Mutating a minibinder against a bacterial lysozyme

The target is a bacterial lysozyme: MKPPMTYSKAGEQLTERFEGCRLQAYADTGGVWTIGYGHTHGVMEGMACTREQALAWLEQDTREAAAAVNRLVTVPLEQAEFDALVDFVFNLGVGAFARSTLLRDLNAGNLAAAAAQFPLWDHDAGRVLAGLLHRRLAEQMEFEGRTA

The starting binder, and first parent, is: MTAKEILEELKKIAPEAFEKAKKIFEKYGLDFDEKEIEKILEQAEKGILAFFDKAMDYTNEKKEKVSSPEDIDALDEALDDIFYKAYKIIEAQ

Structure prediction before any mutation:
Amino acid sequence: MKPPMTYSKAGEQLTERFEGCRLQAYADTGGVWTIGYGHTHGVMEGMACTREQALAWLEQDTREAAAAVNRLVTVPLEQAEFDALVDFVFNLGVGAFARSTLLRDLNAGNLAAAAAQFPLWDHDAGRVLAGLLHRRLAEQMEFEGRTA
Amino acid sequence: MTAKEILEELKKIAPEAFEKAKKIFEKYGLDFDEKEIEKILEQAEKGILAFFDKAMDYTNEKKEKVSSPEDIDALDEALDDIFYKAYKIIEAQ
Repeated sequence: MKPPMTYSKAGEQLTERFEGCRLQAYADTGGVWTIGYGHTHGVMEGMACTREQALAWLEQDTREAAAAVNRLVTVPLEQAEFDALVDFVFNLGVGAFARSTLLRDLNAGNLAAAAAQFPLWDHDAGRVLAGLLHRRLAEQMEFEGRTA
Repeated sequence: MTAKEILEELKKIAPEAFEKAKKIFEKYGLDFDEKEIEKILEQAEKGILAFFDKAMDYTNEKKEKVSSPEDIDALDEALDDIFYKAYKIIEAQ
């Protein structure tokens, strides 16, 4: 049984970069109240936070995504591979990851096929978004051990 | 393909996106300078993430100068179409 991995500071910086930080609550395109680095649990209109609170929520939220990766991935991972998957799950959600071809290929030991799956997750509500593709490509390069 | 060649191909395959972006820029007193797009495309020589970093910075910068929600959405859609198609051309090489 492999030991659980933890999200690295490099991985957290990846998530911070793409989520950005808002210190006052806003409604996202789906009407979900959001604050900090993409935090949604218990968020209501008019809520505000400090940067310290936003970082604390990010640590907790990425820890939850990391737990899902540790639970669902059955093969050994390098740290960069783990970090990329955590950002993917953080943004995409555990349910979608659990059902993904990416996870299936990964658990079959086909790291190249799993890596090729990242850019395919570039749409929201049926529309391709360049910003999602950007994030998926950054995750893919991290997973492959490459840098821009 | 050079960045200039990619720009010319984009204008052929996404003419409506270029025209829409140009019209919104003109409405808000902004210059739609295709050389800025060409310079963004040149970033692909450094890697695809360098291209996207600049493309998204450009889109966000221009959206901040547009006040109508409808025009912001339209500009976002037009620039997304241009840069997504640019990615497809770059990837195919």

Nothing here is measured in the laboratory; all structures and effects on binding are computed predictions.

Problem 1. Does the Leu49→Met/Phe52→Gln design gain or lose predicted affinity?

Solution. It gains, and becomes the parent. Both positions lie on binder helix 4. Met49 keeps target Leu137 and Ala138 but leaves Met141 and Ala148, while Gln52 keeps target His134 but leaves Leu133 and Leu137. Reduced packing hardly explains a gain, though a new salt bridge from binder Asp57 to target Arg17 may help.

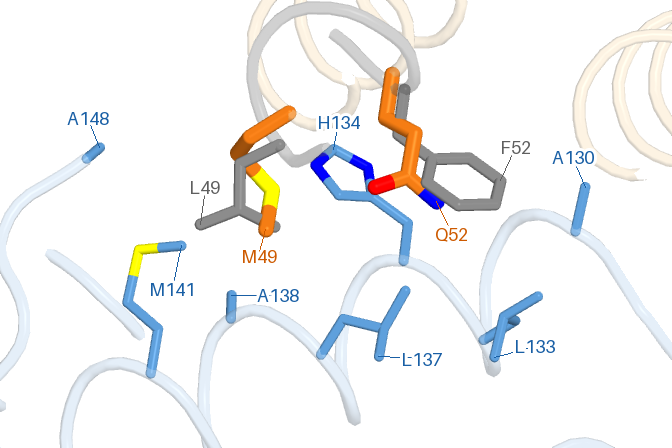
Leu49→Met/Phe52→Gln near target His134, Leu137 and Ala138, with old side chains gray, new ones orange and target residues blue. Only one of the repeated predictions is pictured each time, with dashes for its possible hydrogen bonds; some don't hold up in repeat predictions, and the text doesn't count them.

Problem 2. Is Gln52→Tyr/Asp53→Trp/Met56→Asn predicted to outperform the parent in binding?

Solution. Yes, and all three mutations carry forward. Tyr52 adds packing against target Ala130 and Leu133. Trp53 gives up a salt bridge to lie against target Leu14, Arg17, Phe18 and His134, and Asn56 hydrogen-bonds to the target backbone at Arg17. The rings plausibly bury more nonpolar surface, but no single mutation can be credited.

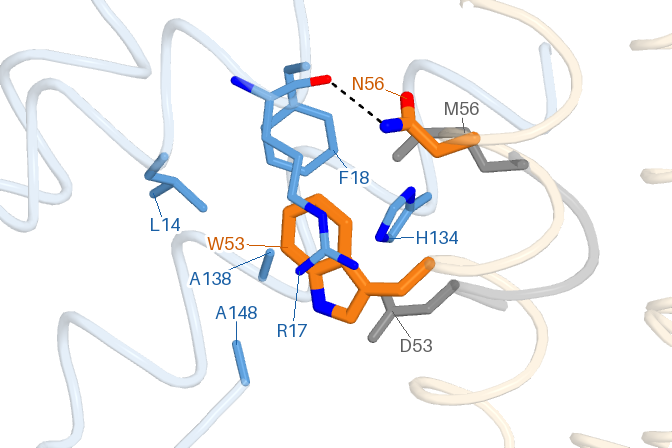
Asp53→Trp/Met56→Asn beside target Leu14, Arg17, Phe18 and His134.

Problem 3. Might Tyr52→Phe make this a weaker binder?

Solution. It is predicted to be far stronger, in fact, and becomes the parent. The ring still meets target Leu133 and His134, though no longer Ala130. Shedding the hydroxyl may avoid the cost of burying a polar group; the contacts alone do not explain so large a gain.

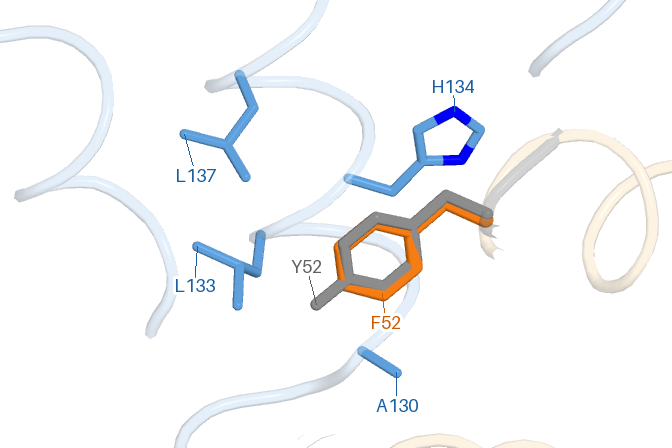
Tyr52→Phe beside target Ala130, Leu133 and His134.

Problem 4. Would you expect Trp53→Leu to loosen the binder's hold?

Solution. Yes, the modelled hold loosens greatly, so the parent stays. Leucine reaches target Arg17 and Phe18 but misses Leu14 and His134. Tryptophan's broad ring seems necessary to span these two target helices.

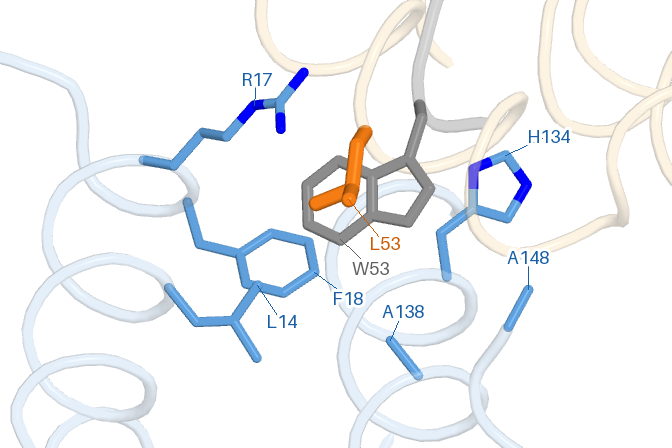
Trp53→Leu beside target Leu14, Arg17, Phe18 and His134.

Problem 5. How does Asp57→Ala/Phe83→Ile change binding?

Solution. It erodes predicted binding. Ile83, on binder helix 5, settles against target Ala130, but Ala57 cannot form the salt bridge to target Arg17. Binder Asn56 and Asn60 also lose their hydrogen bonds to that arginine's backbone. These polar losses probably outweigh the added packing.

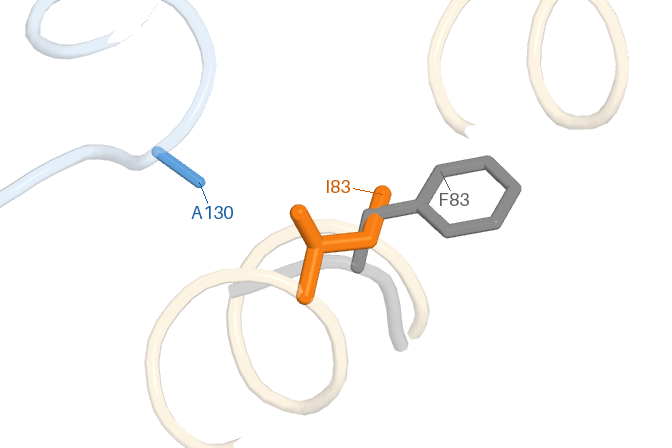
Phe83→Ile beside target Ala130.

Problem 6. Does Phe52→Ala/Asp76→Phe raise or lower affinity?

Solution. Predicted affinity falls sharply, and the binder cannot be placed reliably. Ala52 lacks the ring that covered target Leu133 and His134, whereas Asp76 only grazed target Thr29. The missing ring is the likelier cause, although the two effects are not separated.

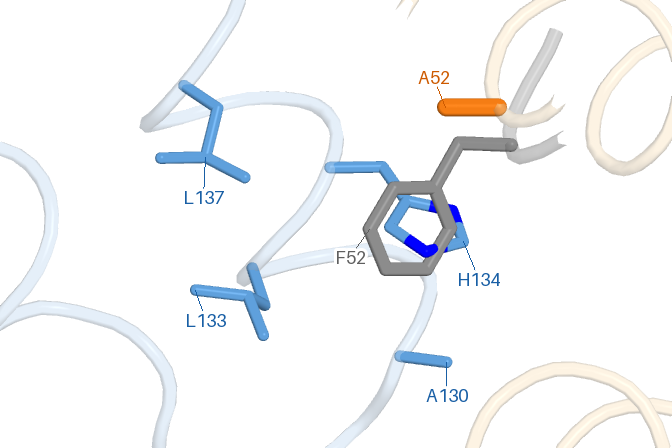
Phe52→Ala beside target Leu133 and His134.

Problem 7. Is it fair to say that Asp80→Gly outperforms the parent?

Solution. No, it is predicted to bind far worse. Asp80, on binder helix 5, rests against target Leu129 and Ala130 and hydrogen-bonds to the backbone of Ala130 and Gly131. Its carboxylate probably caps the exposed amides at the start of that target helix. Glycine loses these bonds and may also destabilize its own helix.

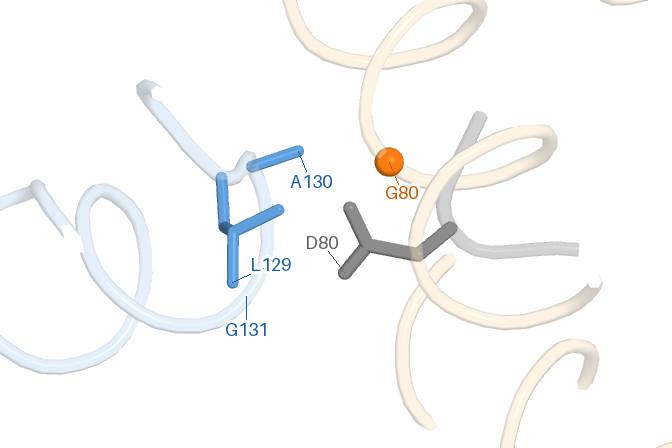
Asp80→Gly beside target Leu129, Ala130 and Gly131.

Problem 8. Could Ala17→Val/Trp53→Asp/Tyr84→Ala weaken the binder?

Solution. Yes, predicted binding is much weaker, with no trustworthy bound arrangement. Binder Ala17 had no lasting target contact, but the other mutations remove two interface rings: Trp53 from the patch around target Phe18, and Tyr84 from target Val128 and Ala130. Lost aromatic packing is a reasonable explanation.

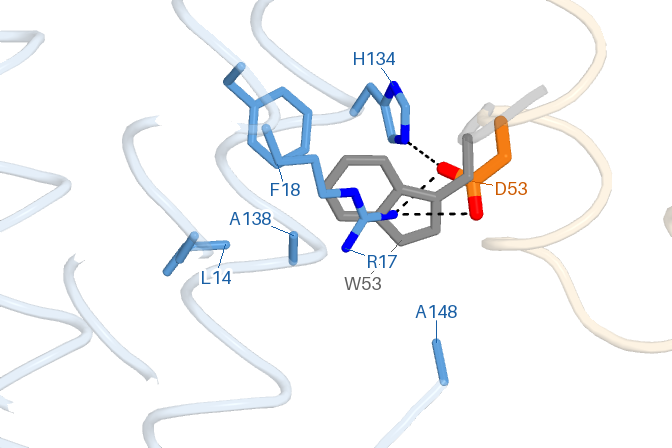
Trp53→Asp beside target Leu14, Arg17, Phe18 and His134.

Problem 9. Should Glu70→Ala/Ile72→Gln loosen the hold on the target?

Solution. Yes, the computed hold is far looser. Binder position 70 makes no steady contact either way. Gln72 gains a hydrogen bond to target Arg22 but loses isoleucine's packing against target Tyr26, suggesting that this ring prefers a nonpolar neighbor.

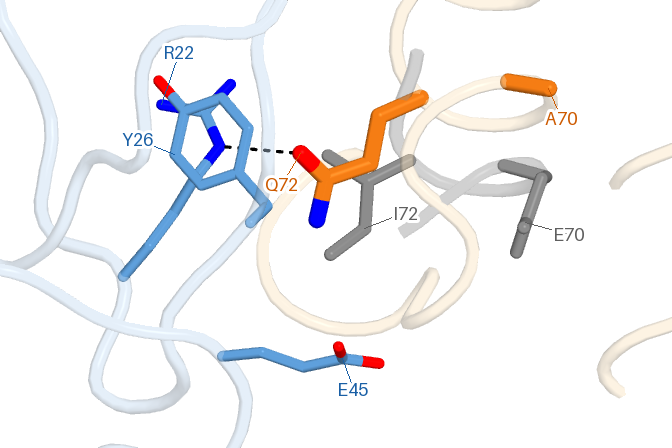
Glu70→Ala/Ile72→Gln with target Arg22, Tyr26 and Glu45.

Problem 10. Briefly, what does Phe52→Leu do to binding?

Solution. It severely erodes predicted binding. Leu52 still touches target His134 and adds a hydrogen bond to it through its own backbone, but loses target Leu133. Hydrophobicity alone appears insufficient here; reach and shape probably matter too.

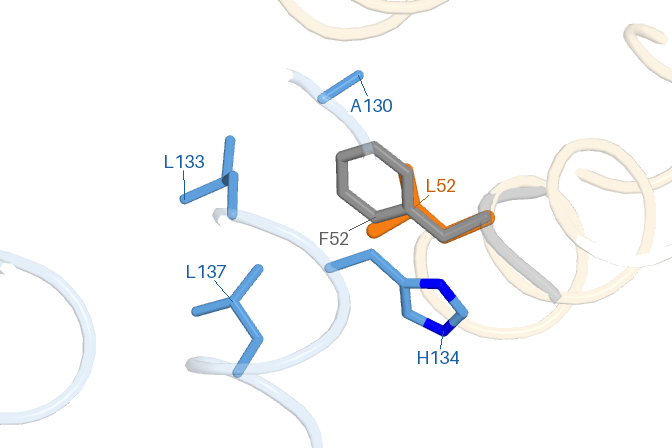
Phe52→Leu beside target Leu133 and His134.

Problem 11. Does the Phe52→Met/Asn56→His design gain or lose affinity?

Solution. It loses a great deal of predicted affinity. Met52 retains target Leu133 and His134, though a flexible chain may fit them less well than a ring. His56 picks up target Phe18, but binder positions 56 and 60 both lose their bonds to the target Arg17 backbone. Either mutation could be responsible.

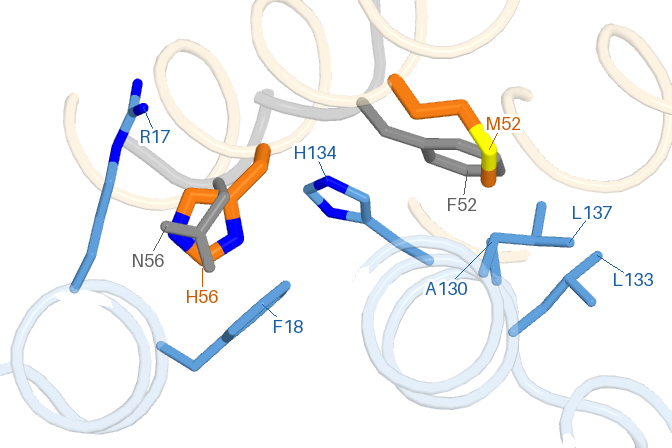
Phe52→Met/Asn56→His beside target Arg17, Phe18, Leu133 and His134.

Problem 12. Does Phe52→Lys/Asp76→Lys/Tyr84→Trp bind better than the parent?

Solution. No, it is predicted to bind much worse, and no dependable complex emerges. Judging from the parent, Lys52 would bring a charge against nonpolar target Leu133, and Trp84 might crowd target Val128 and Ala130.

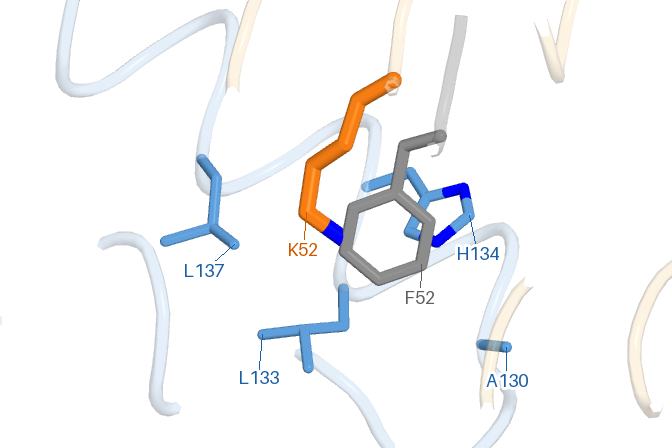
Phe52→Lys beside target Leu133 and His134.

Problem 13. Might Asn56→Gln/Asp80→Asn/Tyr84→Phe give a weaker binder?

Solution. Yes, far weaker by prediction, with its placement uncertain. Each mutation is conservative, yet Gln56 lengthens a side chain bonded to the target backbone, Asn80 removes the charge from the probable helix cap, and Phe84 drops a hydroxyl. Together they may upset closely matched polar interactions.

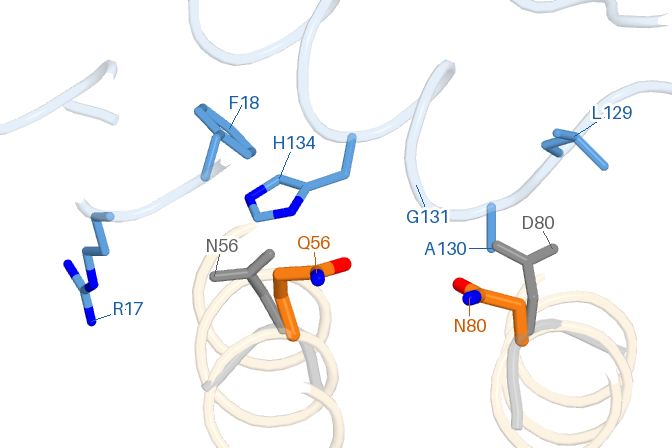
Asn56→Gln/Asp80→Asn laid onto the parent's bound position, near target Arg17, Ala130 and Gly131.

Problem 14. Would you expect Met49→Gln/Ile72→Val/Asp81→Asn to loosen the binder's grip?

Solution. Yes, the modelled grip slackens greatly. In the parent, Met49 touches target His134, Leu137, Ala138, Met141 and Ala148; polar Gln49 keeps only Met141 and Ala148. The shorter Val72 loses target Arg22, and Asn81 loses a marginal contact with target Arg127. Thinner packing on both binder helices is the likely cost.

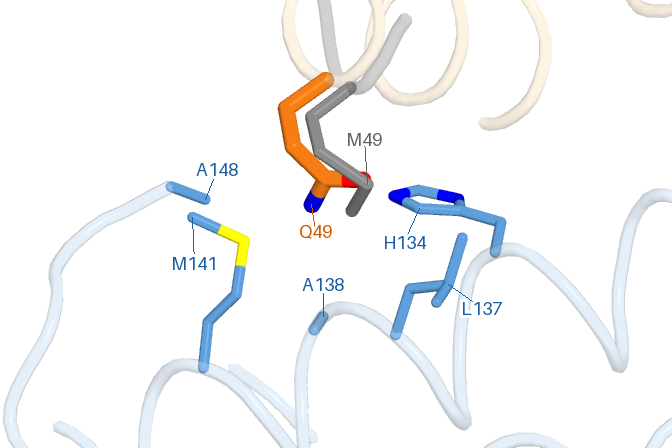
Met49→Gln beside target Leu137, Ala138, Met141 and Ala148.

Problem 15. How does Met49→Gly/Phe52→Val/Glu77→Tyr affect binding?

Solution. Predicted binding drops steeply, leaving no credible docking arrangement. Gly49 and Val52 strip away much of the bulk that covered the target helix from Leu133 to Met141. Tyr77, replacing a residue that merely brushed target Arg127, apparently cannot compensate.

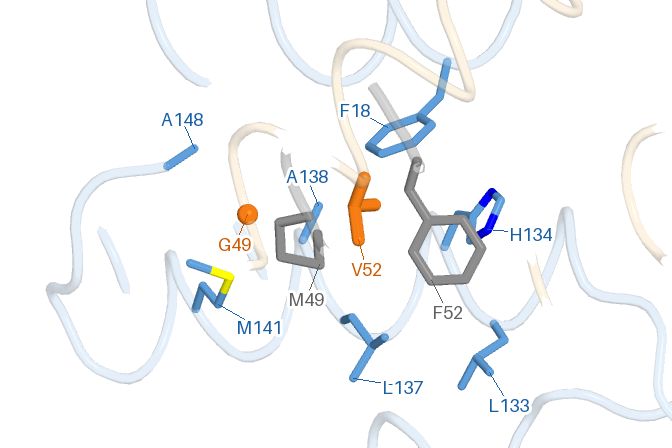
Met49→Gly/Phe52→Val beside target Leu133, His134, Leu137 and Met141.

Problem 16. Is affinity gained or lost with Met49→Gln/Lys63→Leu/Tyr87→Phe?

Solution. Much predicted affinity is lost. Phe87 keeps target Leu133 and the Leu63 backbone hydrogen-bonds to target Arg22, but Gln49 holds only target Met141. Suspicion again falls on glutamine at this largely nonpolar patch, although it is never tested alone.

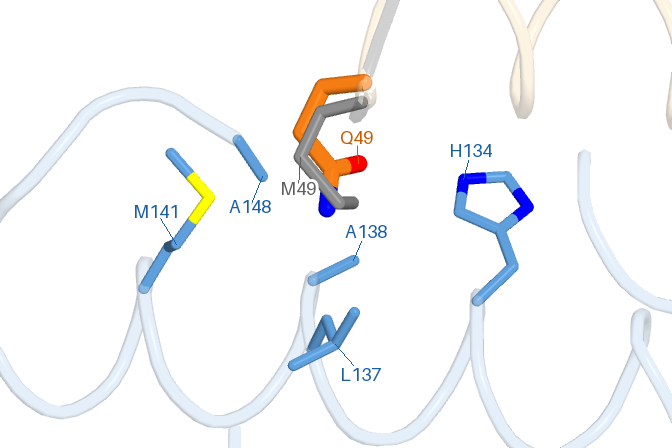
Met49→Gln beside target Leu137, Ala138 and Met141.

The best design is that of Problem 3, predicted to bind far better than the start. It carries Leu49→Met/Asp53→Trp/Met56→Asn, with Phe52 restored: MTAKEILEELKKIAPEAFEKAKKIFEKYGLDFDEKEIEKILEQAEKGIMAFFWKANDYTNEKKEKVSSPEDIDALDEALDDIFYKAYKIIEAQ

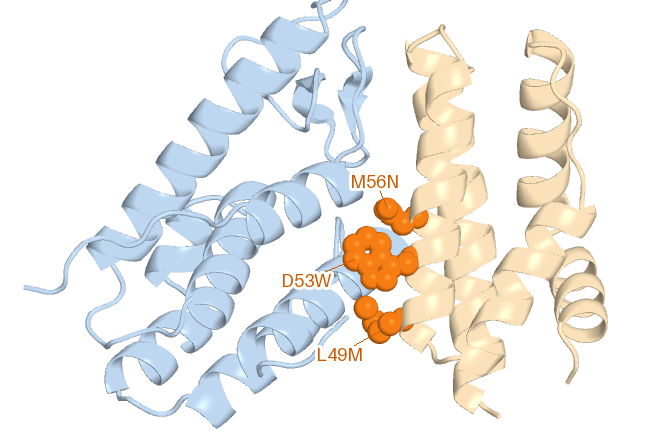
The final complex, with the target pale blue, the binder pale orange and side chains that differ from the start as orange spheres.

Against this target, the predictions favor large nonpolar side chains on binder helix 4: Met49 along target Leu137 to Met141, Phe52 on target Leu133 and His134, and Trp53 reaching from target Leu14 and Phe18 to His134. Beside them, they favor binder Asn56 and Asn60 bonding to the backbone of target Arg17, with binder Asp57 pairing with its charge.

On binder helix 5, they favor Asp80 at the backbone of target Ala130 and Gly131, Ile72 against target Arg22 and Tyr26, and Tyr84 over target Val128 and Ala130. Single mutations support Phe52, Trp53 and Asp80; the rest is inferred from contacts and combined mutations. The predictions argue against shrinking the aromatic anchors, putting polar groups at binder positions 49, 52 or 72, and disturbing the hydrogen bonds to the target backbone.